Mutations in a nanobody designed against a Roseobacteraceae thermonuclease family protein

Target sequence: MVDGDTLWLGRIKVRLNGIDAPERGQPRFAAATRALRDVTRGQVVTRRLNGEKSYDRYIGSCFVGSVDVAAFVIASGNALDCARYSGGRYRSLETQEARRYITQAPYC

Starting nanobody sequence: QVQLVESGGGLVRTGGSLRLSCAASGSISSPNIAKWYRQAPGLQREWIATIASNGVTGYASSVEGRFTGSRENEETVYLYLNNLEPEDTAVYYCEVHDMETRTLYWGQGTQVTVSS

Here is the predicted structure of the unmutated complex.
């Protein structure tokens, strides 16, 4: 587990597209990291990569069964929708608490 | 149109427990994400729990360890409230986000009152 929007799947790192989780050193970093761990722990995680790669990370979505992992992290108050890349896909899942305490990355 | 109905609220003494239920009047697609909120008098509505379709849960720090969310199926969600304190007095609401249709459903709320 890397942080709230990036995880290891076997030998590859996957950056979850369209989600903006706190970075190391920001408020709620540990909580967001735990949320991603909790939804994936002990589960078969499937991936749908979009063909993009950022240096050492593949970009895409991850699922536990039919549940979009990024949707859970956002819905649990631990990340924000990143509309530039999501098209607003996760916006309705955001919590007021997350909007209060998480500073959105400028590229979102 | 699908509606959510919360139930199970009531008056309980400090230290008591309640089980809240949230039931949909019709089918909700899989996957969906359920949340519980509460609103105490004079305060803003507060997110307290999230339950994914597969039963994975997350909690606000204010209730972690005391409240447990679960679900029976796509249409029925529970919130177990344990070790209740007067500060937990609020109207409790459920919300379900149908991820397939992107439809958001809300319930009307159920009152929980915790006496000293």

The site on the target, a thermonuclease family protein from Roseobacteraceae, centered on the helical residues A71, F72, A75, S76 and L93, flanked by V39 and a loop carrying S66 and V67. The nanobody engaged it with all three CDR loops and part of its framework. Numbering is sequential along each chain and follows no antibody scheme. All structures and effects on binding were computed predictions, not measurements.

The first variant changed V to R at position 56 and G to F at position 58, both in CDR2. V56 had rested against target V39 and F72, while G58 grazed F72. The pair was predicted to impair binding severely. No reliable pose emerged, possibly because two bulky side chains crowded this surface, and the starting design was retained.

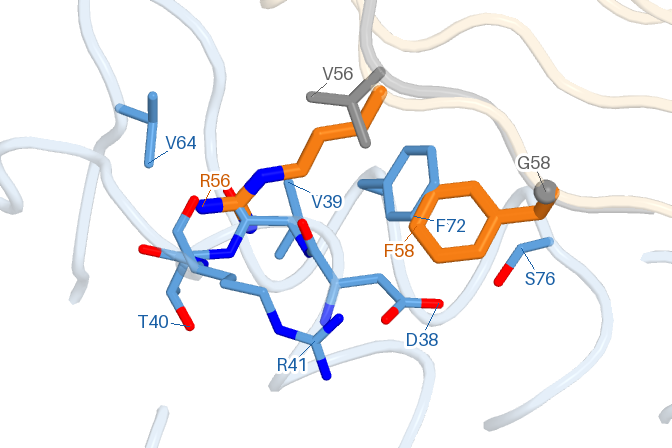
Binder mutations V56R and G58F are overlaid on the earlier pose near target V39 and F72, with old side chains gray, new ones orange and target residues blue. In every panel, a dashed line is a polar contact in that particular model; the text follows the consensus of the predictions, so the two can differ.

The next variant changed I to G at position 33 in CDR1 and T to L at position 57 in CDR2. I33 had covered target A71, A75 and L93, whereas T57 only brushed target F72. Calculations indicated that the pair strongly disfavored complex formation, and it was dropped. The binder could not be placed with confidence, plausibly because glycine left a hydrophobic patch uncovered.

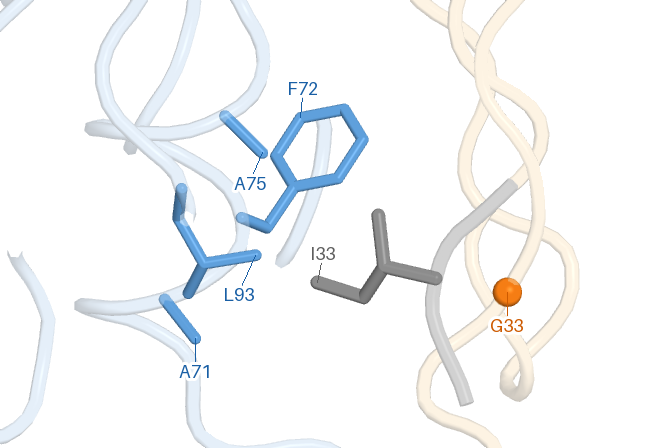
Binder I33G is overlaid on the earlier pose beside target A71, A75 and L93.

A single mutation, P to A at position 31, replaced a CDR1 proline lying against target S66 and V67. The predicted hold on the target became much tighter. A31 itself hardly reached S66, but binder S30 gained a backbone hydrogen bond to that residue, and binder H97 settled against target S92. Removing the rigid ring probably let the loop adjust. This became the best design so far.

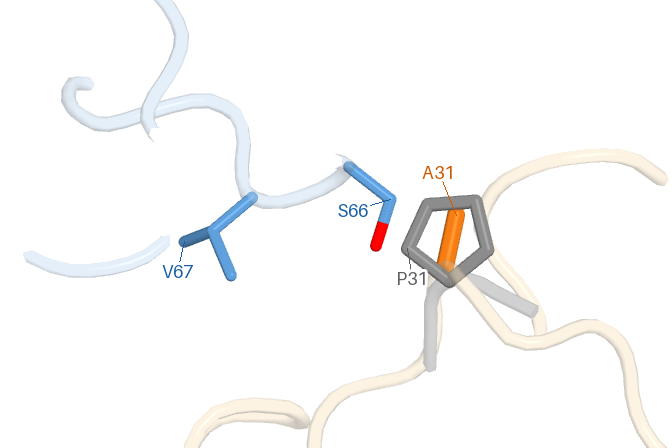
Binder P31A is shown with target S66 and V67.

In CDR3, H to Y at position 97 replaced a histidine that hydrogen-bonded to target S92 and contacted both S92 and L93. All told, the variant was predicted to bind about as well, and it was not kept. Tyrosine preserved the packing without the hydrogen bonds. Added contacts, from binder I33 to target L93 and binder M99 to target A71, may have compensated.

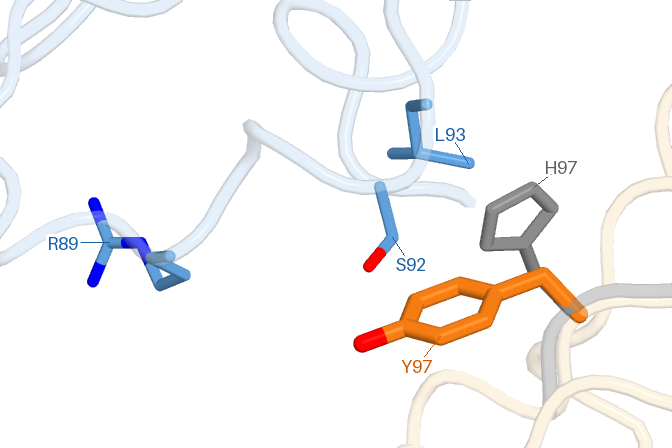
Binder H97Y is shown with target R89, S92 and L93.

A to Y at position 31 was then paired with H to V at position 97. A31 had skimmed target S66, and H97 had engaged target S92 and L93. The takeaway was that predicted binding deteriorated sharply, so neither was adopted. Y31 reached target V67, but V97 made no stable contact and binder S30 lost its backbone hydrogen bond. Valine may have been too short, or tyrosine may have displaced CDR1.

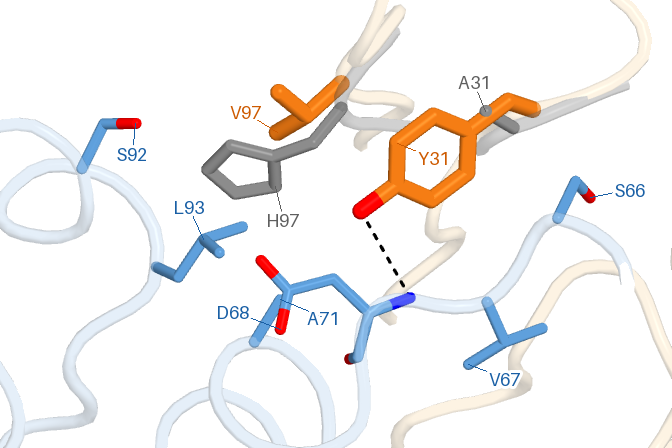
Binder A31Y and H97V are shown with target S66, V67, S92 and L93.

Another variant changed T to P at position 50 and V to S at position 56. T50, in CDR2, had contacted target F72, A75 and S76 and hydrogen-bonded to the A75 backbone, while V56 touched target D38, V39 and F72. The pair greatly impaired modelled binding and was discarded. P50 kept the packing but lacked a hydroxyl for the hydrogen bond, and the smaller S56 no longer reached D38. Either loss could have mattered.

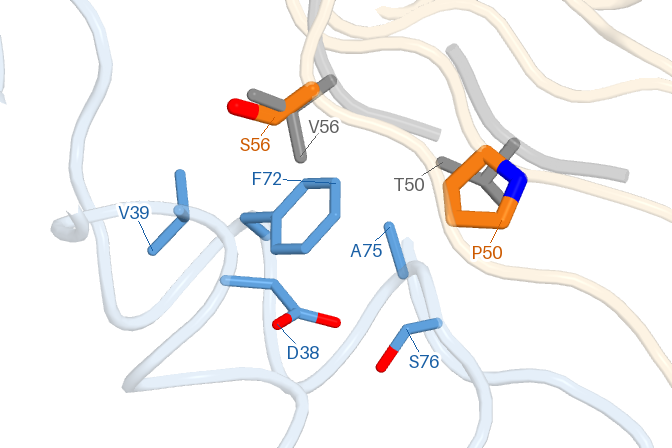
Binder T50P and V56S are shown with target D38, V39, F72 and A75.

A to G at position 31 and G to R at position 58 replaced residues that only brushed the target, the former at S66 and the latter at F72 and S76. Calculations indicated that this disfavored complex formation, and the variant was set aside. R58 formed a salt bridge with target D38 and leaned on F72 and S76, but also approached the positive target R34. Repulsion, or a more flexible CDR1, may have outweighed the gains.

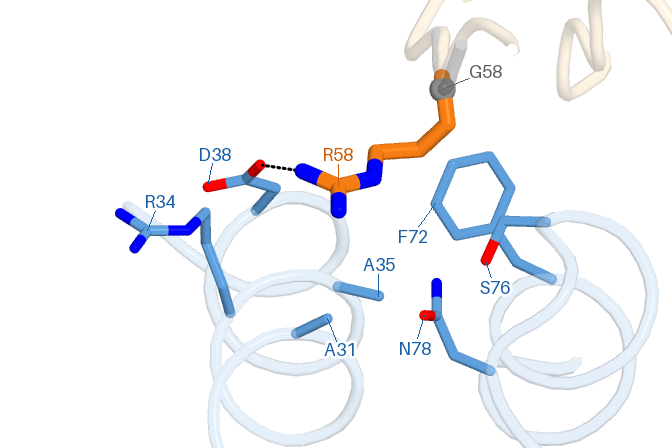
Binder G58R is shown with target R34, D38, F72 and S76.

Next came T to A at position 57 and L to S at position 104 in CDR3. T57 had grazed target F72, and L104 had no consistent contact. The computed hold on the target was tighter, making this the best design so far. Neither new residue added a contact. Elsewhere, binder I33 met target L93 and binder M99 met target A71, while binder H97 let go of target S92. The benefit was presumably indirect.

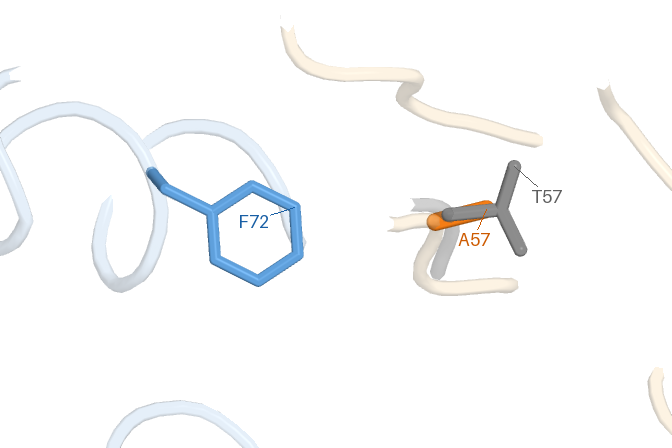
Binder T57A is shown with target F72.

On that background, A to Y at position 31 accompanied G to H at position 58. A31 had lightly touched target S66, as G58 had target F72 and S76. Overall, the variant was expected to bind far more weakly and was not kept. H58 packed broadly and hydrogen-bonded to target D38 and N78, yet binder S30 lost its backbone bond and framework W47 left target G77 and T95. The larger residues may have shifted the binder off its established contacts.

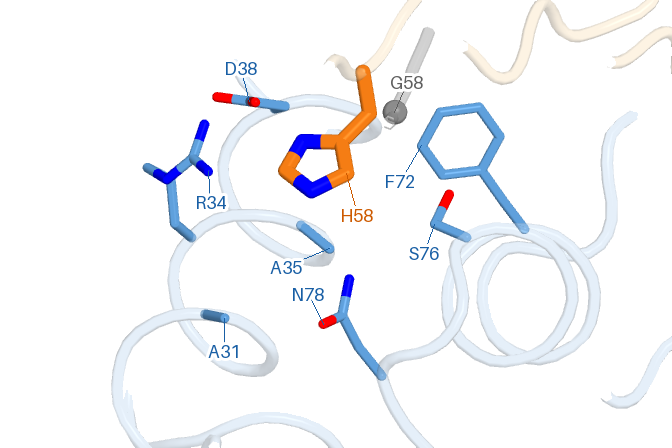
Binder G58H is shown with target R34, D38, F72 and N78.

S to F at position 30 was combined with A to V at position 52. S30 had made the backbone hydrogen bond to target S66, and A52 in CDR2 had sat against target V67 and F72. The upshot was that predicted binding deteriorated, and both were dropped. F30 found no lasting contact, while V52 kept the same partners. The lost bond was a plausible cause, although binder T50 and N54 also gave up some packing.

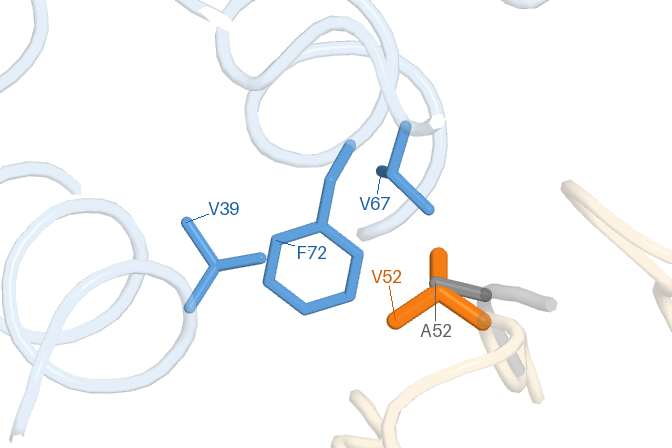
Binder A52V is shown with target V39, V67 and F72.

V to T at position 56 was tried with H to Y at position 97. V56 had contacted target D38, V39 and F72, and H97 by now touched only target L93. The pair improved predicted binding and became the best design so far. T56 kept valine's partners, and Y97 spanned target S92 and L93. Threonine's similar shape and added hydroxyl may have suited the neighboring D38. Tyrosine alone had been neutral, but on an earlier background, so neither mutation could be credited separately.

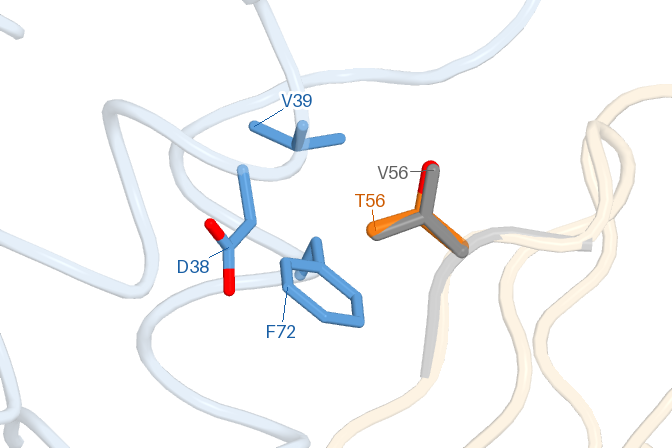
Binder V56T is shown with target D38, V39 and F72.

The following variant changed N to L at position 54 and A back to T at position 57. N54, in CDR2, had rested on target V67, and A57 had skimmed target F72. Calculations indicated that complex formation was strongly disfavored, so neither was retained. L54 only grazed target Q43 and V64, binder A52 lost V67, and binder S30 lost its backbone bond. This suggested that CDR1 and CDR2 sat less well against the target loop.

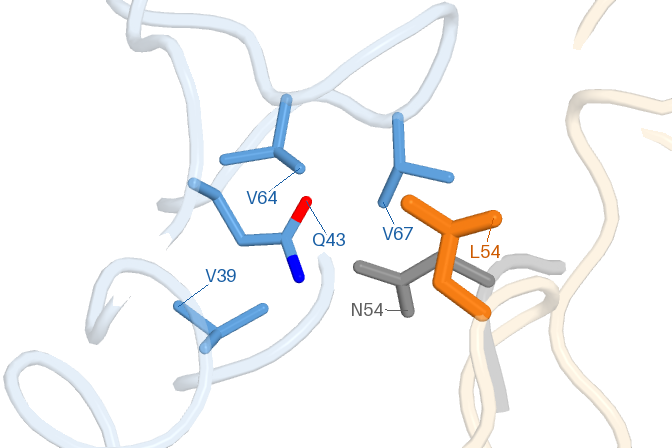
Binder N54L is shown with target Q43, V64 and V67.

N to S at position 54 and Y to D at position 97 altered residues lying against target V67 and against target S92 and L93, respectively. The modelled hold became much looser, and the variant was discarded. S54 scarcely reached V67, D97 kept only L93, and binder I33 and M99 lost hydrophobic contacts. Reduced packing and a charge beside leucine were both plausible costs.

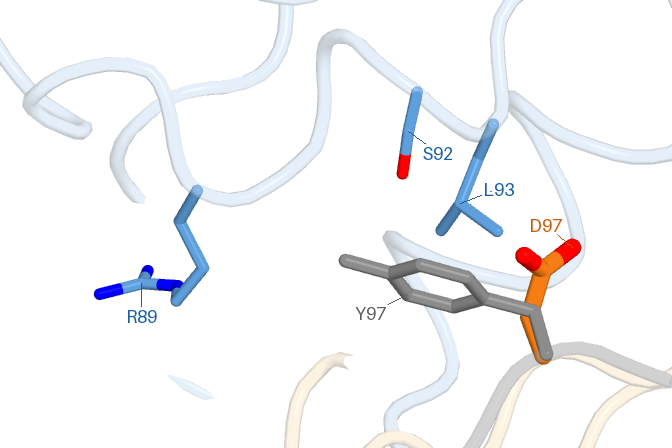
Binder Y97D is shown with target R89, S92 and L93.

T to I at position 50 was tested alone. The threonine had nestled among target F72, A75 and S76, hydrogen-bonded to the A75 backbone. All told, the variant was predicted to bind far more weakly and was dropped. It yielded no dependable pose. Like proline earlier, isoleucine lacked the hydroxyl, suggesting that this hydrogen bond mattered, although extra bulk could also have interfered.

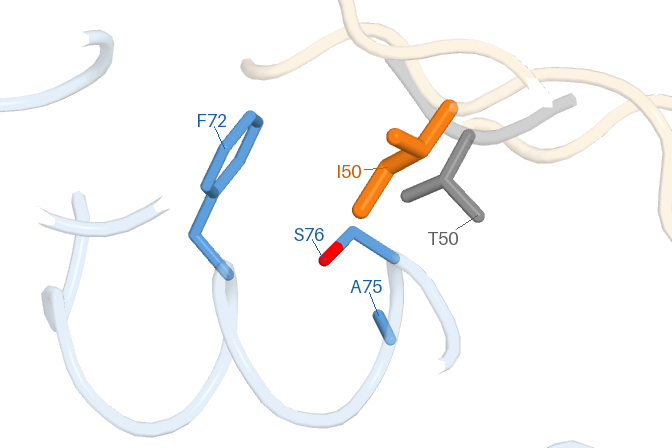
Binder T50I is shown with target F72, A75 and S76.

I to V at position 33 was paired with T to Y at position 56. I33 had covered target A71, A75 and L93, and T56 had touched target D38, V39 and F72. The result was a decline in predicted binding, and the pair was not adopted. The binder took a different pose, with V33 on F72 and Y56 occupying the former I33 patch and hydrogen-bonding to the target D68 backbone. The large ring may not have fitted its original site.

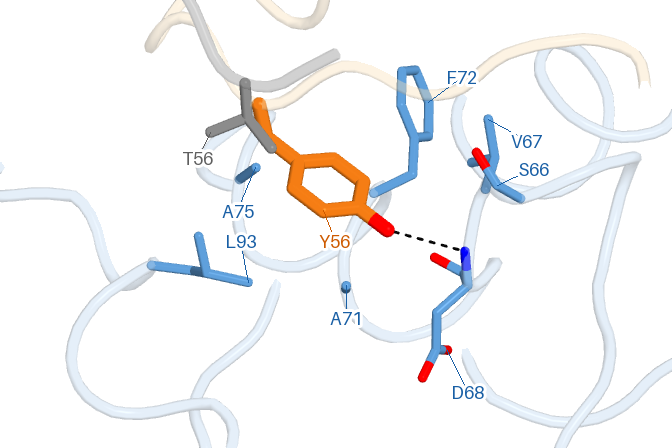
Binder T56Y is shown near target D68, A71, F72, A75 and L93, with the old binder overlaid on the new pose.

K to T at position 35 was combined with Y to R at position 97. K35, in CDR1, had contacted target A75 and hydrogen-bonded to the target L93 backbone, while Y97 lay against S92 and L93. The pair severely impaired computed binding and was rejected. T35 made no persistent contact, probably being too short, and R97 kept only L93. Binder I33 and M99 also lost packing.

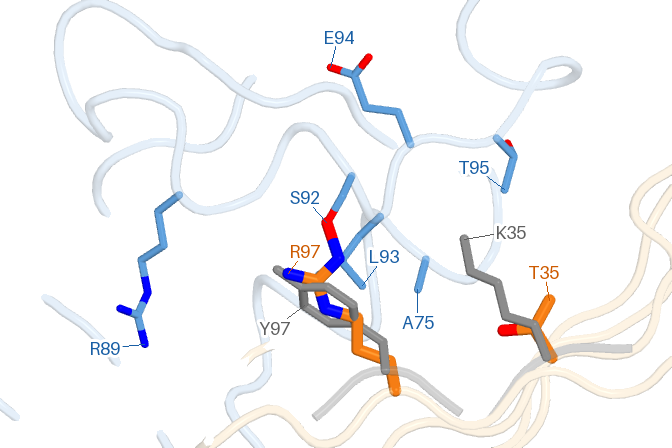
Binder K35T and Y97R are shown with target A75, R89, S92 and L93.

The best design overall carried P to A at position 31, V to T at 56, T to A at 57, H to Y at 97 and L to S at 104. Its interface was modelled with confidence, and its predicted binding was far better than that of the starting design.

Final nanobody sequence: QVQLVESGGGLVRTGGSLRLSCAASGSISSANIAKWYRQAPGLQREWIATIASNGTAGYASSVEGRFTGSRENEETVYLYLNNLEPEDTAVYYCEVYDMETRTSYWGQGTQVTVSS

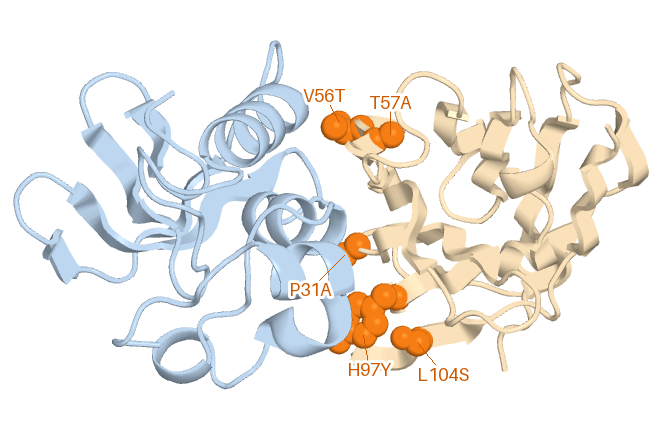
The final complex is shown with the target pale blue, the binder pale orange and side chains that differ from the start as orange spheres.

The predictions favored a binder that covered target A71, A75 and L93 with hydrophobic side chains at positions 33 and 99, with framework W47 against target S76 and T95. Hydrogen bonds framed this patch, from the binder's T50 to the target A75 backbone, its long K35 to the target L93 backbone, and its S30 backbone to target S66. Alanine in place of proline at position 31 gave the clearest single gain. The favored design also had compact A52 and T56 against target F72, N54 against target V67, and an aromatic ring at position 97 over target S92 and L93.

The predictions disfavored losing the hydroxyl at binder position 50. On the weaker evidence of paired mutations, they also disfavored shortening residues 33 or 35, replacing N54, placing a charge or valine at 97, and adding bulk at 30, 31, 56 or 58, even where that bulk made new contacts.